Designing a minibinder against a SpoIIAA-like protein

The surface that the binder covered on this SpoIIAA-like protein from Ohtaekwangia consisted of several loops and parts of neighboring helices. It offered exposed hydrophobic side chains, open backbone and some acidic residues. The binder was a helical protein of 67 residues. All structures and effects described here were predicted by computation and judged at the interface, and none was measured.

Target sequence: MQIYLETECALFTYDENSYSIIITWKTPPLSVEFRDNVKTLLSVMEHFKTGKVVSDITNFGILHPDDQEWATSEWFKEAIKVGYSHQAIILPNDAYLQWVIEETGRPVMNTVTTAYFNNLEAAIKWIKQS

Starting binder: ESALLEAFKRAFEEAKEGSEAQARLYYQAFLYFKDSGDFDDIEFEEEDAKNPERMKEVAREVLERRQ

Backbone model:
Amino acid sequence: MQIYLETECALFTYDENSYSIIITWKTPPLSVEFRDNVKTLLSVMEHFKTGKVVSDITNFGILHPDDQEWATSEWFKEAIKVGYSHQAIILPNDAYLQWVIEETGRPVMNTVTTAYFNNLEAAIKWIKQS
Amino acid sequence: ESALLEAFKRAFEEAKEGSEAQARLYYQAFLYFKDSGDFDDIEFEEEDAKNPERMKEVAREVLERRQ
Repeated sequence: MQIYLETECALFTYDENSYSIIITWKTPPLSVEFRDNVKTLLSVMEHFKTGKVVSDITNFGILHPDDQEWATSEWFKEAIKVGYSHQAIILPNDAYLQWVIEETGRPVMNTVTTAYFNNLEAAIKWIKQS
Repeated sequence: ESALLEAFKRAFEEAKEGSEAQARLYYQAFLYFKDSGDFDDIEFEEEDAKNPERMKEVAREVLERRQ
């Protein structure tokens, strides 16, 4: 597992054993930061030639609906082109926040397999077997 | 909507008091609720999003108006 890139609000790690990218949100992003970092994620997926992404959103907060719409209508199209295939999401511990994230933040996609986890170990195990 | 507000309150309680992370959480909440139109009189700069004391005051005002 190696650190590839770090921004103000996120860390990008590559895990050789699972062939996955781990994006770890270190602090709640502003809208511009969110969009910039997920665009960076496209480049990271292309660089490592993998569509397997583990997203640690334990420190993310809540994504604004405008950014959700942008992601599902614009960003996702580019993500599919670079091979985005699997998303493991590491949820914060708060049960209400978990519910909100699952109801409002999940893209409606039958081409990207998404699963939710409470810790990194479980997420890595799942995405390795994908 | 009420579940979303509660989720933000809980996330805030877990964040370190007076931290930039707490300020960013309040900023996210403010942008979400600003779309209601009731808060157009509240002016702020993007720089305020990293100011814990300023964002705490903004969040208090929003929560009070929402009752």

At the outset, binder helix 1 lay across target I62, D94, Y96 and L97, while helix 2 ran along the target loops around P28 and I62. Each design added mutations to the incumbent, the best design so far, and was compared with it. Mutations always refer to the binder.

The first design, A21M+Q28V+E46W, was predicted to impair binding and could not be placed reliably on the target. In helix 2, Q28 had hydrogen-bonded to the backbone of target P29, F60 and I62, which a valine side chain cannot do. That was a plausible cause, although bulk was also added at A21, near target P28, and E46, against target L30.

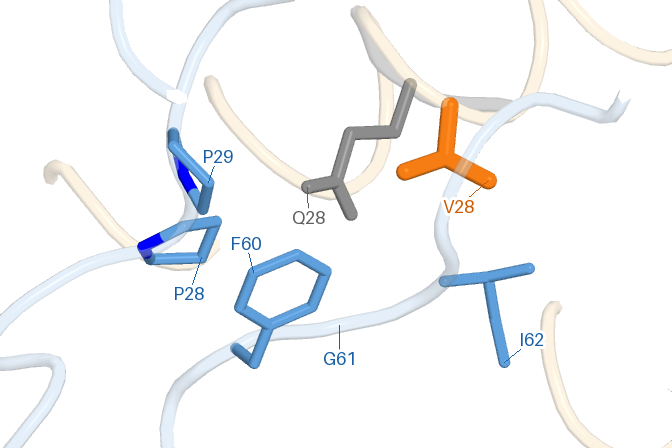
Q28V overlaid on the incumbent's pose near target P29, F60 and I62, with the old side chain gray, the new one orange and target residues blue. The close-ups each come from a single predicted structure, whose polar contacts are dashed; a bond that most other predictions lack is treated as absent in the text.

L4N made no appreciable difference in silico. The leucine in helix 1 had rested on target I62, whereas asparagine only grazed target V100, and binder A7 lost touch with target L97. These hydrophobic contacts seemed dispensable.

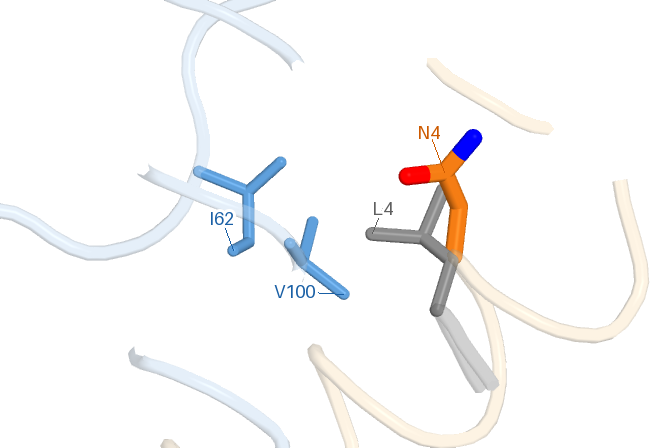
L4N with target I62 and V100.

A49Y was computed to be neutral. The helix 3 alanine had touched target L30, the tyrosine found no lasting partner, and the salt bridge from binder K50 to target E8 disappeared. This edge of the interface apparently contributed little.

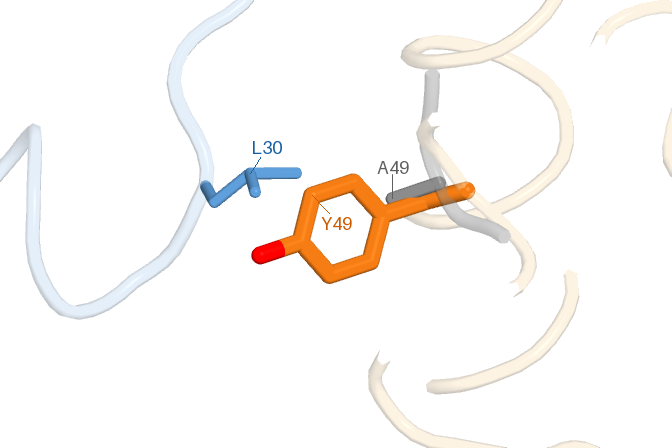
A49Y with target L30.

R10H+E14K+Y32N underperformed in silico, leaving the binding mode uncertain. R10 had formed a salt bridge with target D94 and leaned on target Y96, while Y32 had covered target P65. Histidine is shorter than arginine and mostly uncharged, and asparagine lacks a ring. Those changes may have outweighed any relief from reversing the charge of E14, which sat near the acidic D94.

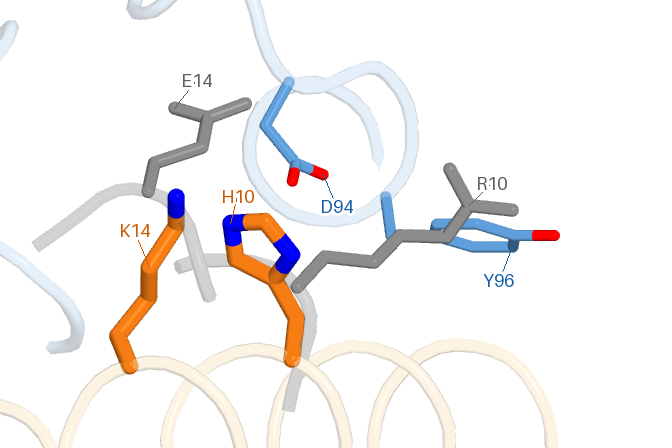
R10H and E14K with target D94 and Y96.

Q28R alone was predicted to diminish binding, and no dependable complex emerged. Glutamine's compact amide can both donate and accept hydrogen bonds, whereas arginine's longer, charged side chain only donates. The backbone of target P29, F60 and I62 probably required the amide's size and geometry.

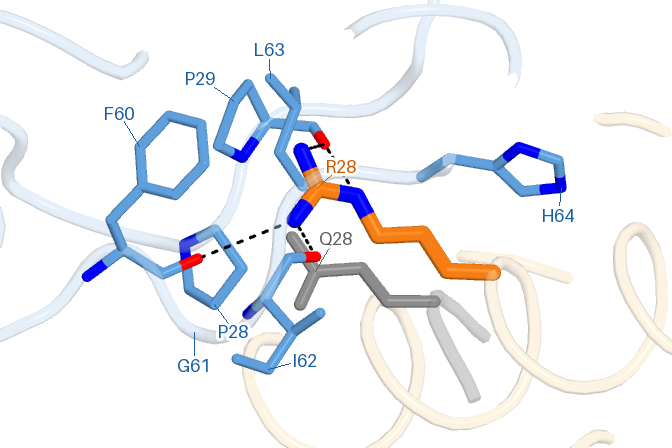
Q28R with target P29, F60, G61 and I62.

F8H+A21E+Q28H was computed to be unfavorable, with no clear placement on the target. Histidine can form hydrogen bonds, but its rigid ring may not have reached glutamine's partners. The design also made F8 more polar against target I62 and put a charge near target P28, so the cause could not be isolated.

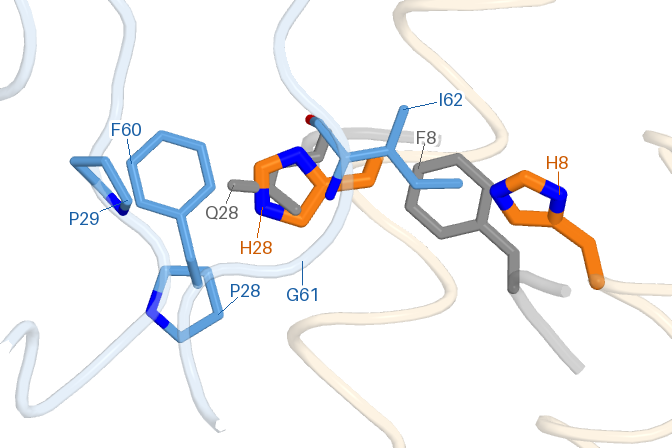
Q28H and F8H with target P29, F60, G61 and I62.

With L4Y, predicted binding stayed about level. Tyrosine kept the contact with target I62 and reached target T104, while binder A7 again left target L97. Extra bulk here did no more than the small polar asparagine had done.

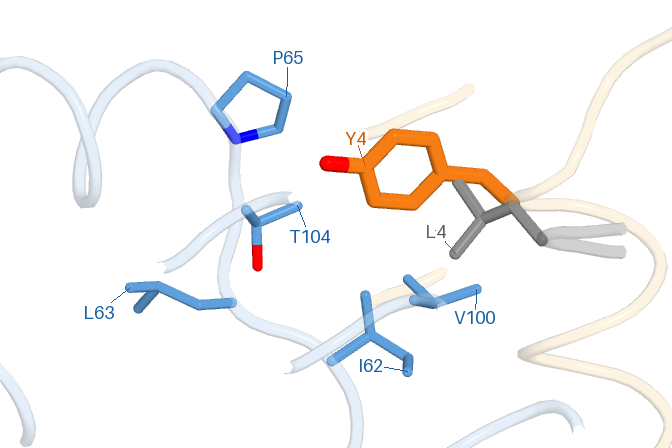
L4Y with target I62, V100 and T104.

R24A+Y32F+M55L was predicted to impair binding, and its docking was unresolved. R24 in helix 2 had formed salt bridges with target E8 and E33, lain along target T27 and P28, and hydrogen-bonded to the P28 backbone. Alanine's methyl group could hardly replace that. The other mutations were conservative, making R24A the likeliest cause.

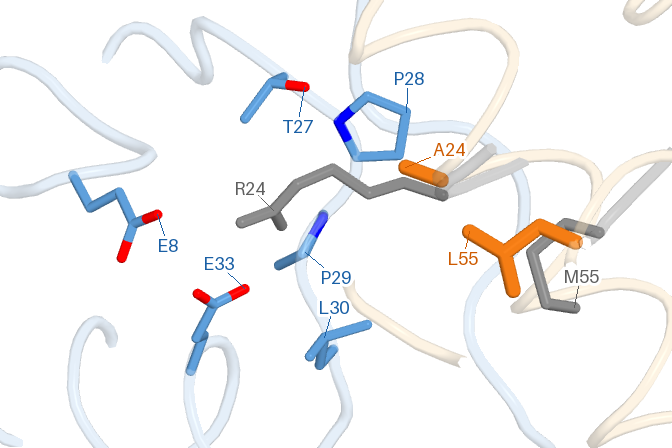
R24A and M55L overlaid on the incumbent's pose, with target E8, T27, P28 and E33.

L4P outperformed the starting design in silico and became the incumbent. Proline gave up leucine's contact with target I62, and binder A7 switched from target L97 to I62. Since neither asparagine nor tyrosine had helped, proline's rigid backbone may have settled the start of helix 1 into a better position.

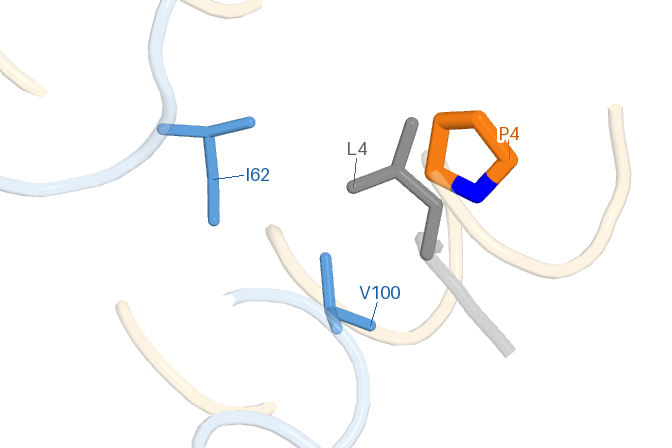
L4P with target I62 and V100.

E14M+L31G+D35E was predicted to diminish binding sharply and gave no trustworthy complex. L31 had hydrogen-bonded to target H64 through the main chain. Glycine retains those atoms, but its flexibility could have loosened helix 2. E14M removed an acid near target D94, while D35E kept one that had been close to target D66.

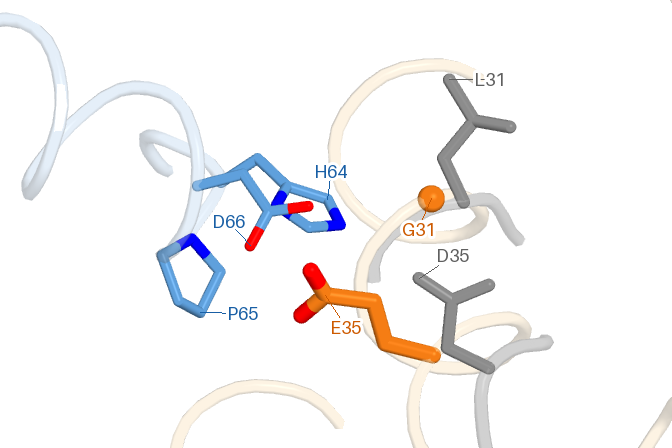
D35E and L31G overlaid on the incumbent's pose, with target H64, P65 and D66.

E14N+L31E+R66L was computed to be favorable, and all three mutations were carried forward. The neutral N14 lightly touched target D94 and L97, presumably easing the repulsion between acids. E31 preserved the backbone hydrogen bond to target H64, and position 66 stayed off the interface. Elsewhere, binder A21 settled against target P28 and binder D35 no longer sat close to target D66. No mutation could claim the gain alone.

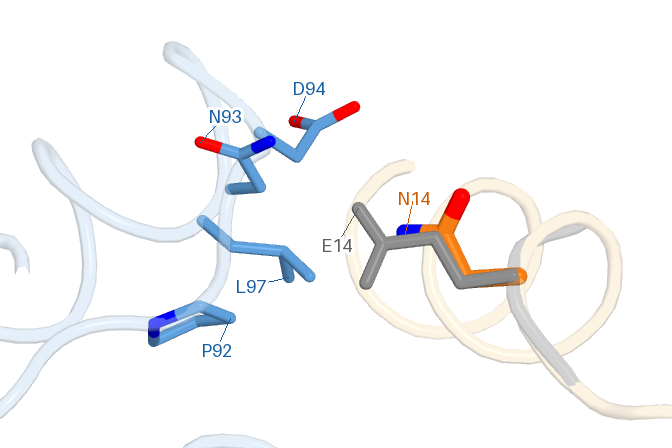
E14N with target D94 and L97.

E20H+A21M+R24E underperformed badly in silico, without a credible binding mode. R24E put a negative charge where arginine had paired with target E33, probably turning attraction into repulsion. Methionine may also have crowded target P28, where A21 had fitted. Any benefit from removing the E20 charge near target E8 was hidden.

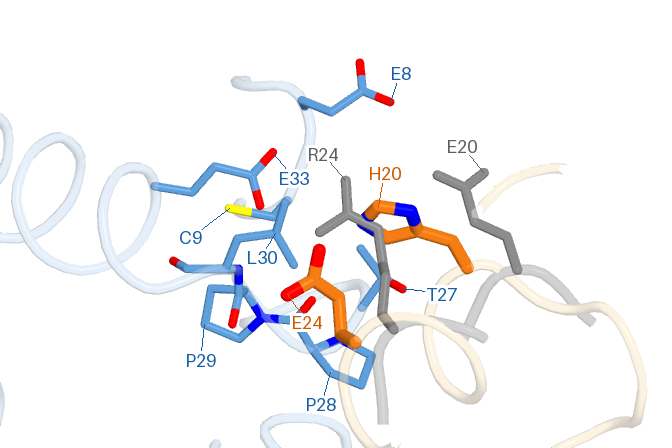
R24E and E20H overlaid on the incumbent's pose, with target E8, P28 and E33.

A49T+N51D+V62M+E64R was predicted to boost binding and became the incumbent. None of these positions, spread from helix 3 to helix 4, held a steady target contact before or after. Binder R24 and E46 gained contact with target L30, however, and binder K50 regained its salt bridge to target E8, suggesting an indirect effect.

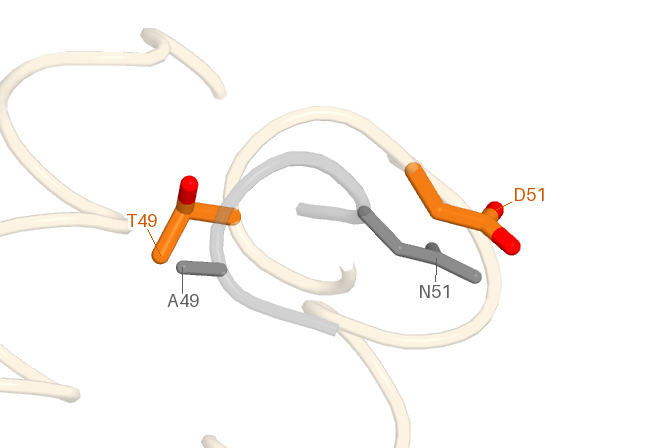
A49T and N51D, with no target residue near enough to draw.

N14W+E20G+L25F was computed to be strongly unfavorable, and its position on the target was uncertain. Large rings replaced N14, beside target D94 and L97, and L25, against target P28. Either could have been too bulky, and glycine at position 20 could have weakened helix 2.

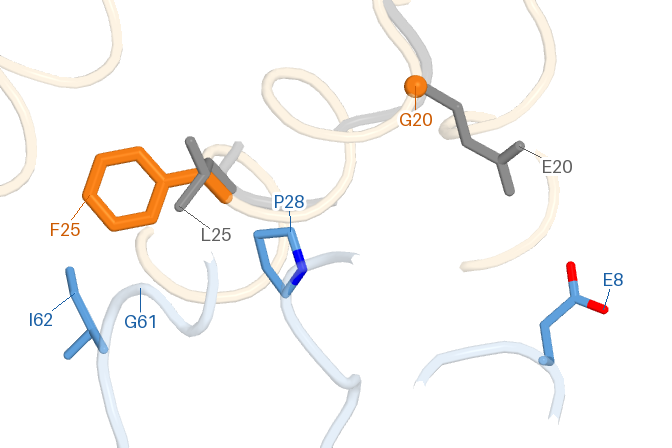
L25F and E20G with target E8, P28 and I62.

S36K+E43D+M55L was predicted to improve binding and was kept. These loop and helix 4 positions had no lasting target contacts in either design, and the newly gained contacts with target L30 and E8 vanished. The contacts did not explain the result, but those particular ones were evidently not essential.

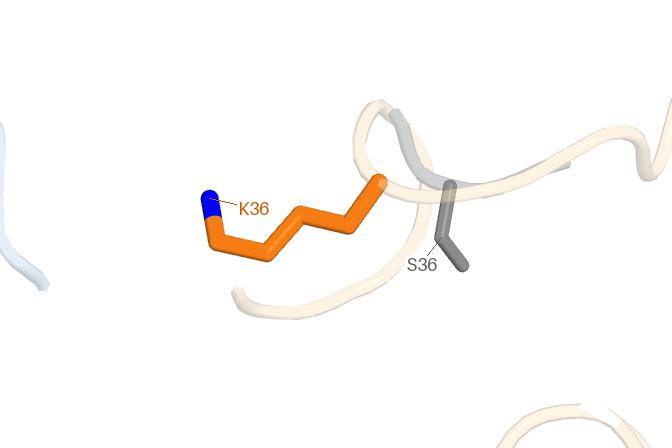
S36K, with no target residue near enough to draw.

A3P+K16E+F30Y outperformed the incumbent in silico and replaced it. Alanine had brushed target Y96 and V100, proline brushed only Y96, and positions 16 and 30 stayed off the target. Proline is often tolerated in a helix's first turn, but no new contact accounted for the gain.

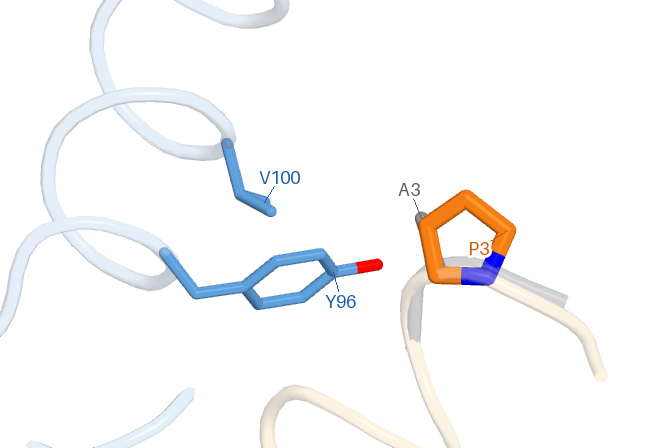
A3P with target Y96 and V100.

G18A+F33L+R54K was predicted to impair binding severely, and no reliable complex formed in the model. None of the original residues had steadily touched the target, so the binder's own fold may have suffered. G18 could have allowed a tight turn before helix 2, and F33 could have filled the core.

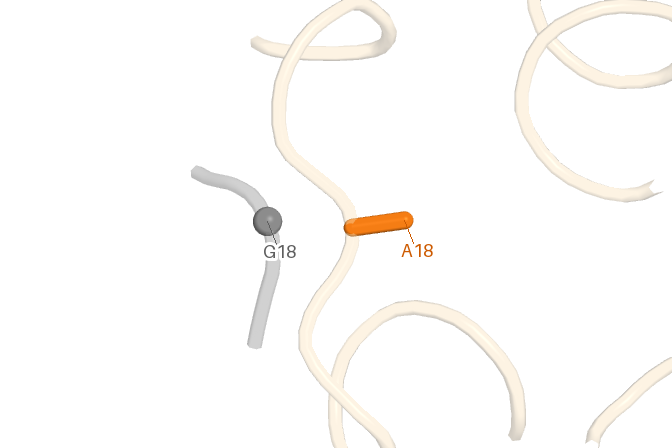
G18A, with no target residue near enough to draw.

A7M+Q28L+Y32L fell far short of the incumbent in silico, with its docking left in doubt. Leucine could not supply the hydrogen bonds from Q28 to the target backbone, in keeping with the earlier substitutions there. The design also enlarged A7 against target I62 and removed the Y32 ring from target I62 and P65, either of which could have contributed.

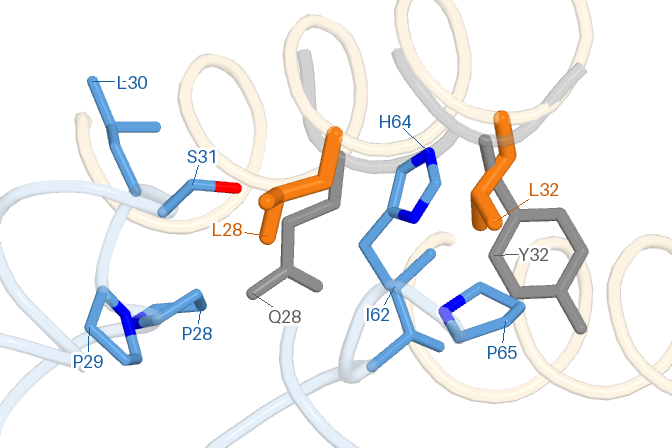
Q28L and Y32L with target P29, I62 and P65.

P3L+R10M+E31L was predicted to diminish binding greatly. M10 still touched target D94 and Y96 but lost arginine's salt bridge and its contact with target L97. L31 kept the backbone bond to target H64, while binder A21 left target P28. New contacts from L3 to target Y96 and W99, and from binder A7 to Y96, did not compensate. The missing salt bridge was a likely cause, though not an isolated one.

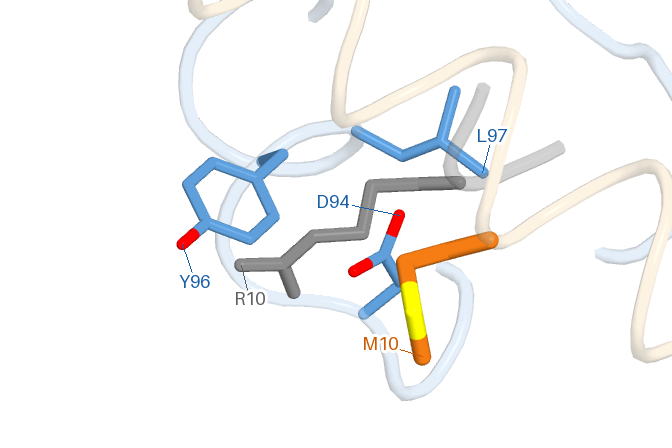
R10M with target D94, Y96 and L97.

The best design overall was therefore the one completed by A3P+K16E+F30Y. It also carried L4P, E14N+L31E+R66L, A49T+N51D+V62M+E64R and S36K+E43D+M55L. It far outperformed the starting binder in silico, and its interface was predicted with confidence.

Final binder: ESPPLEAFKRAFENAEEGSEAQARLYYQAYEYFKDKGDFDDIDFEEEDTKDPERLKEVAREMLRRLQ

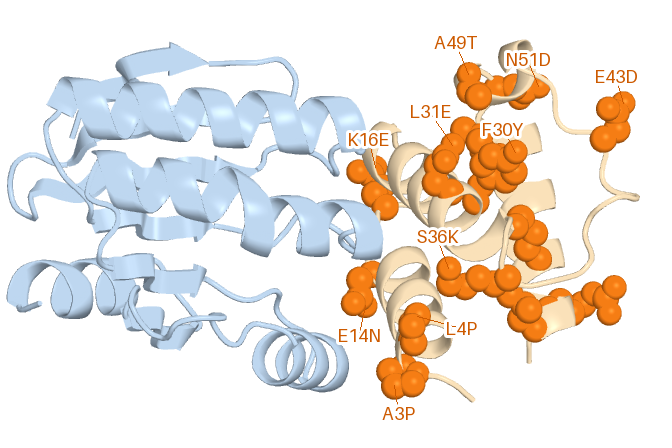
The final complex, with the target pale blue, the binder pale orange and side chains that differ from the start as orange spheres.

The predictions favored an interface carried by binder helices 1 and 2. The clearest preference was for glutamine at binder position 28, hydrogen-bonded to the backbone of target P29, F60 and I62. They also favored arginines facing the target's acids, R24 at E33 and R10 at D94, although these were only replaced alongside other mutations. Beside target D94, the best design used a neutral amide, N14, which formed a hydrogen bond in the final model.

Around these polar anchors, the favored binder laid A7, F8 and Y32 against target I62, with Y32 also covering P65. Binder A21 and L25 met target P28, Y27 met target L30, and E6 lay against target Y96. Position 31 bonded to target H64 through the backbone with either leucine or glutamate, and proline was the best residue tried at position 4.

The predictions argued against replacing Q28 and, less directly, against removing either arginine's positive charge, enlarging the small residues at 7 and 21, or putting glycine in helix 2. Extra hydrophobic contact was no guarantee of better computed binding, and positions away from the target could shift it in either direction.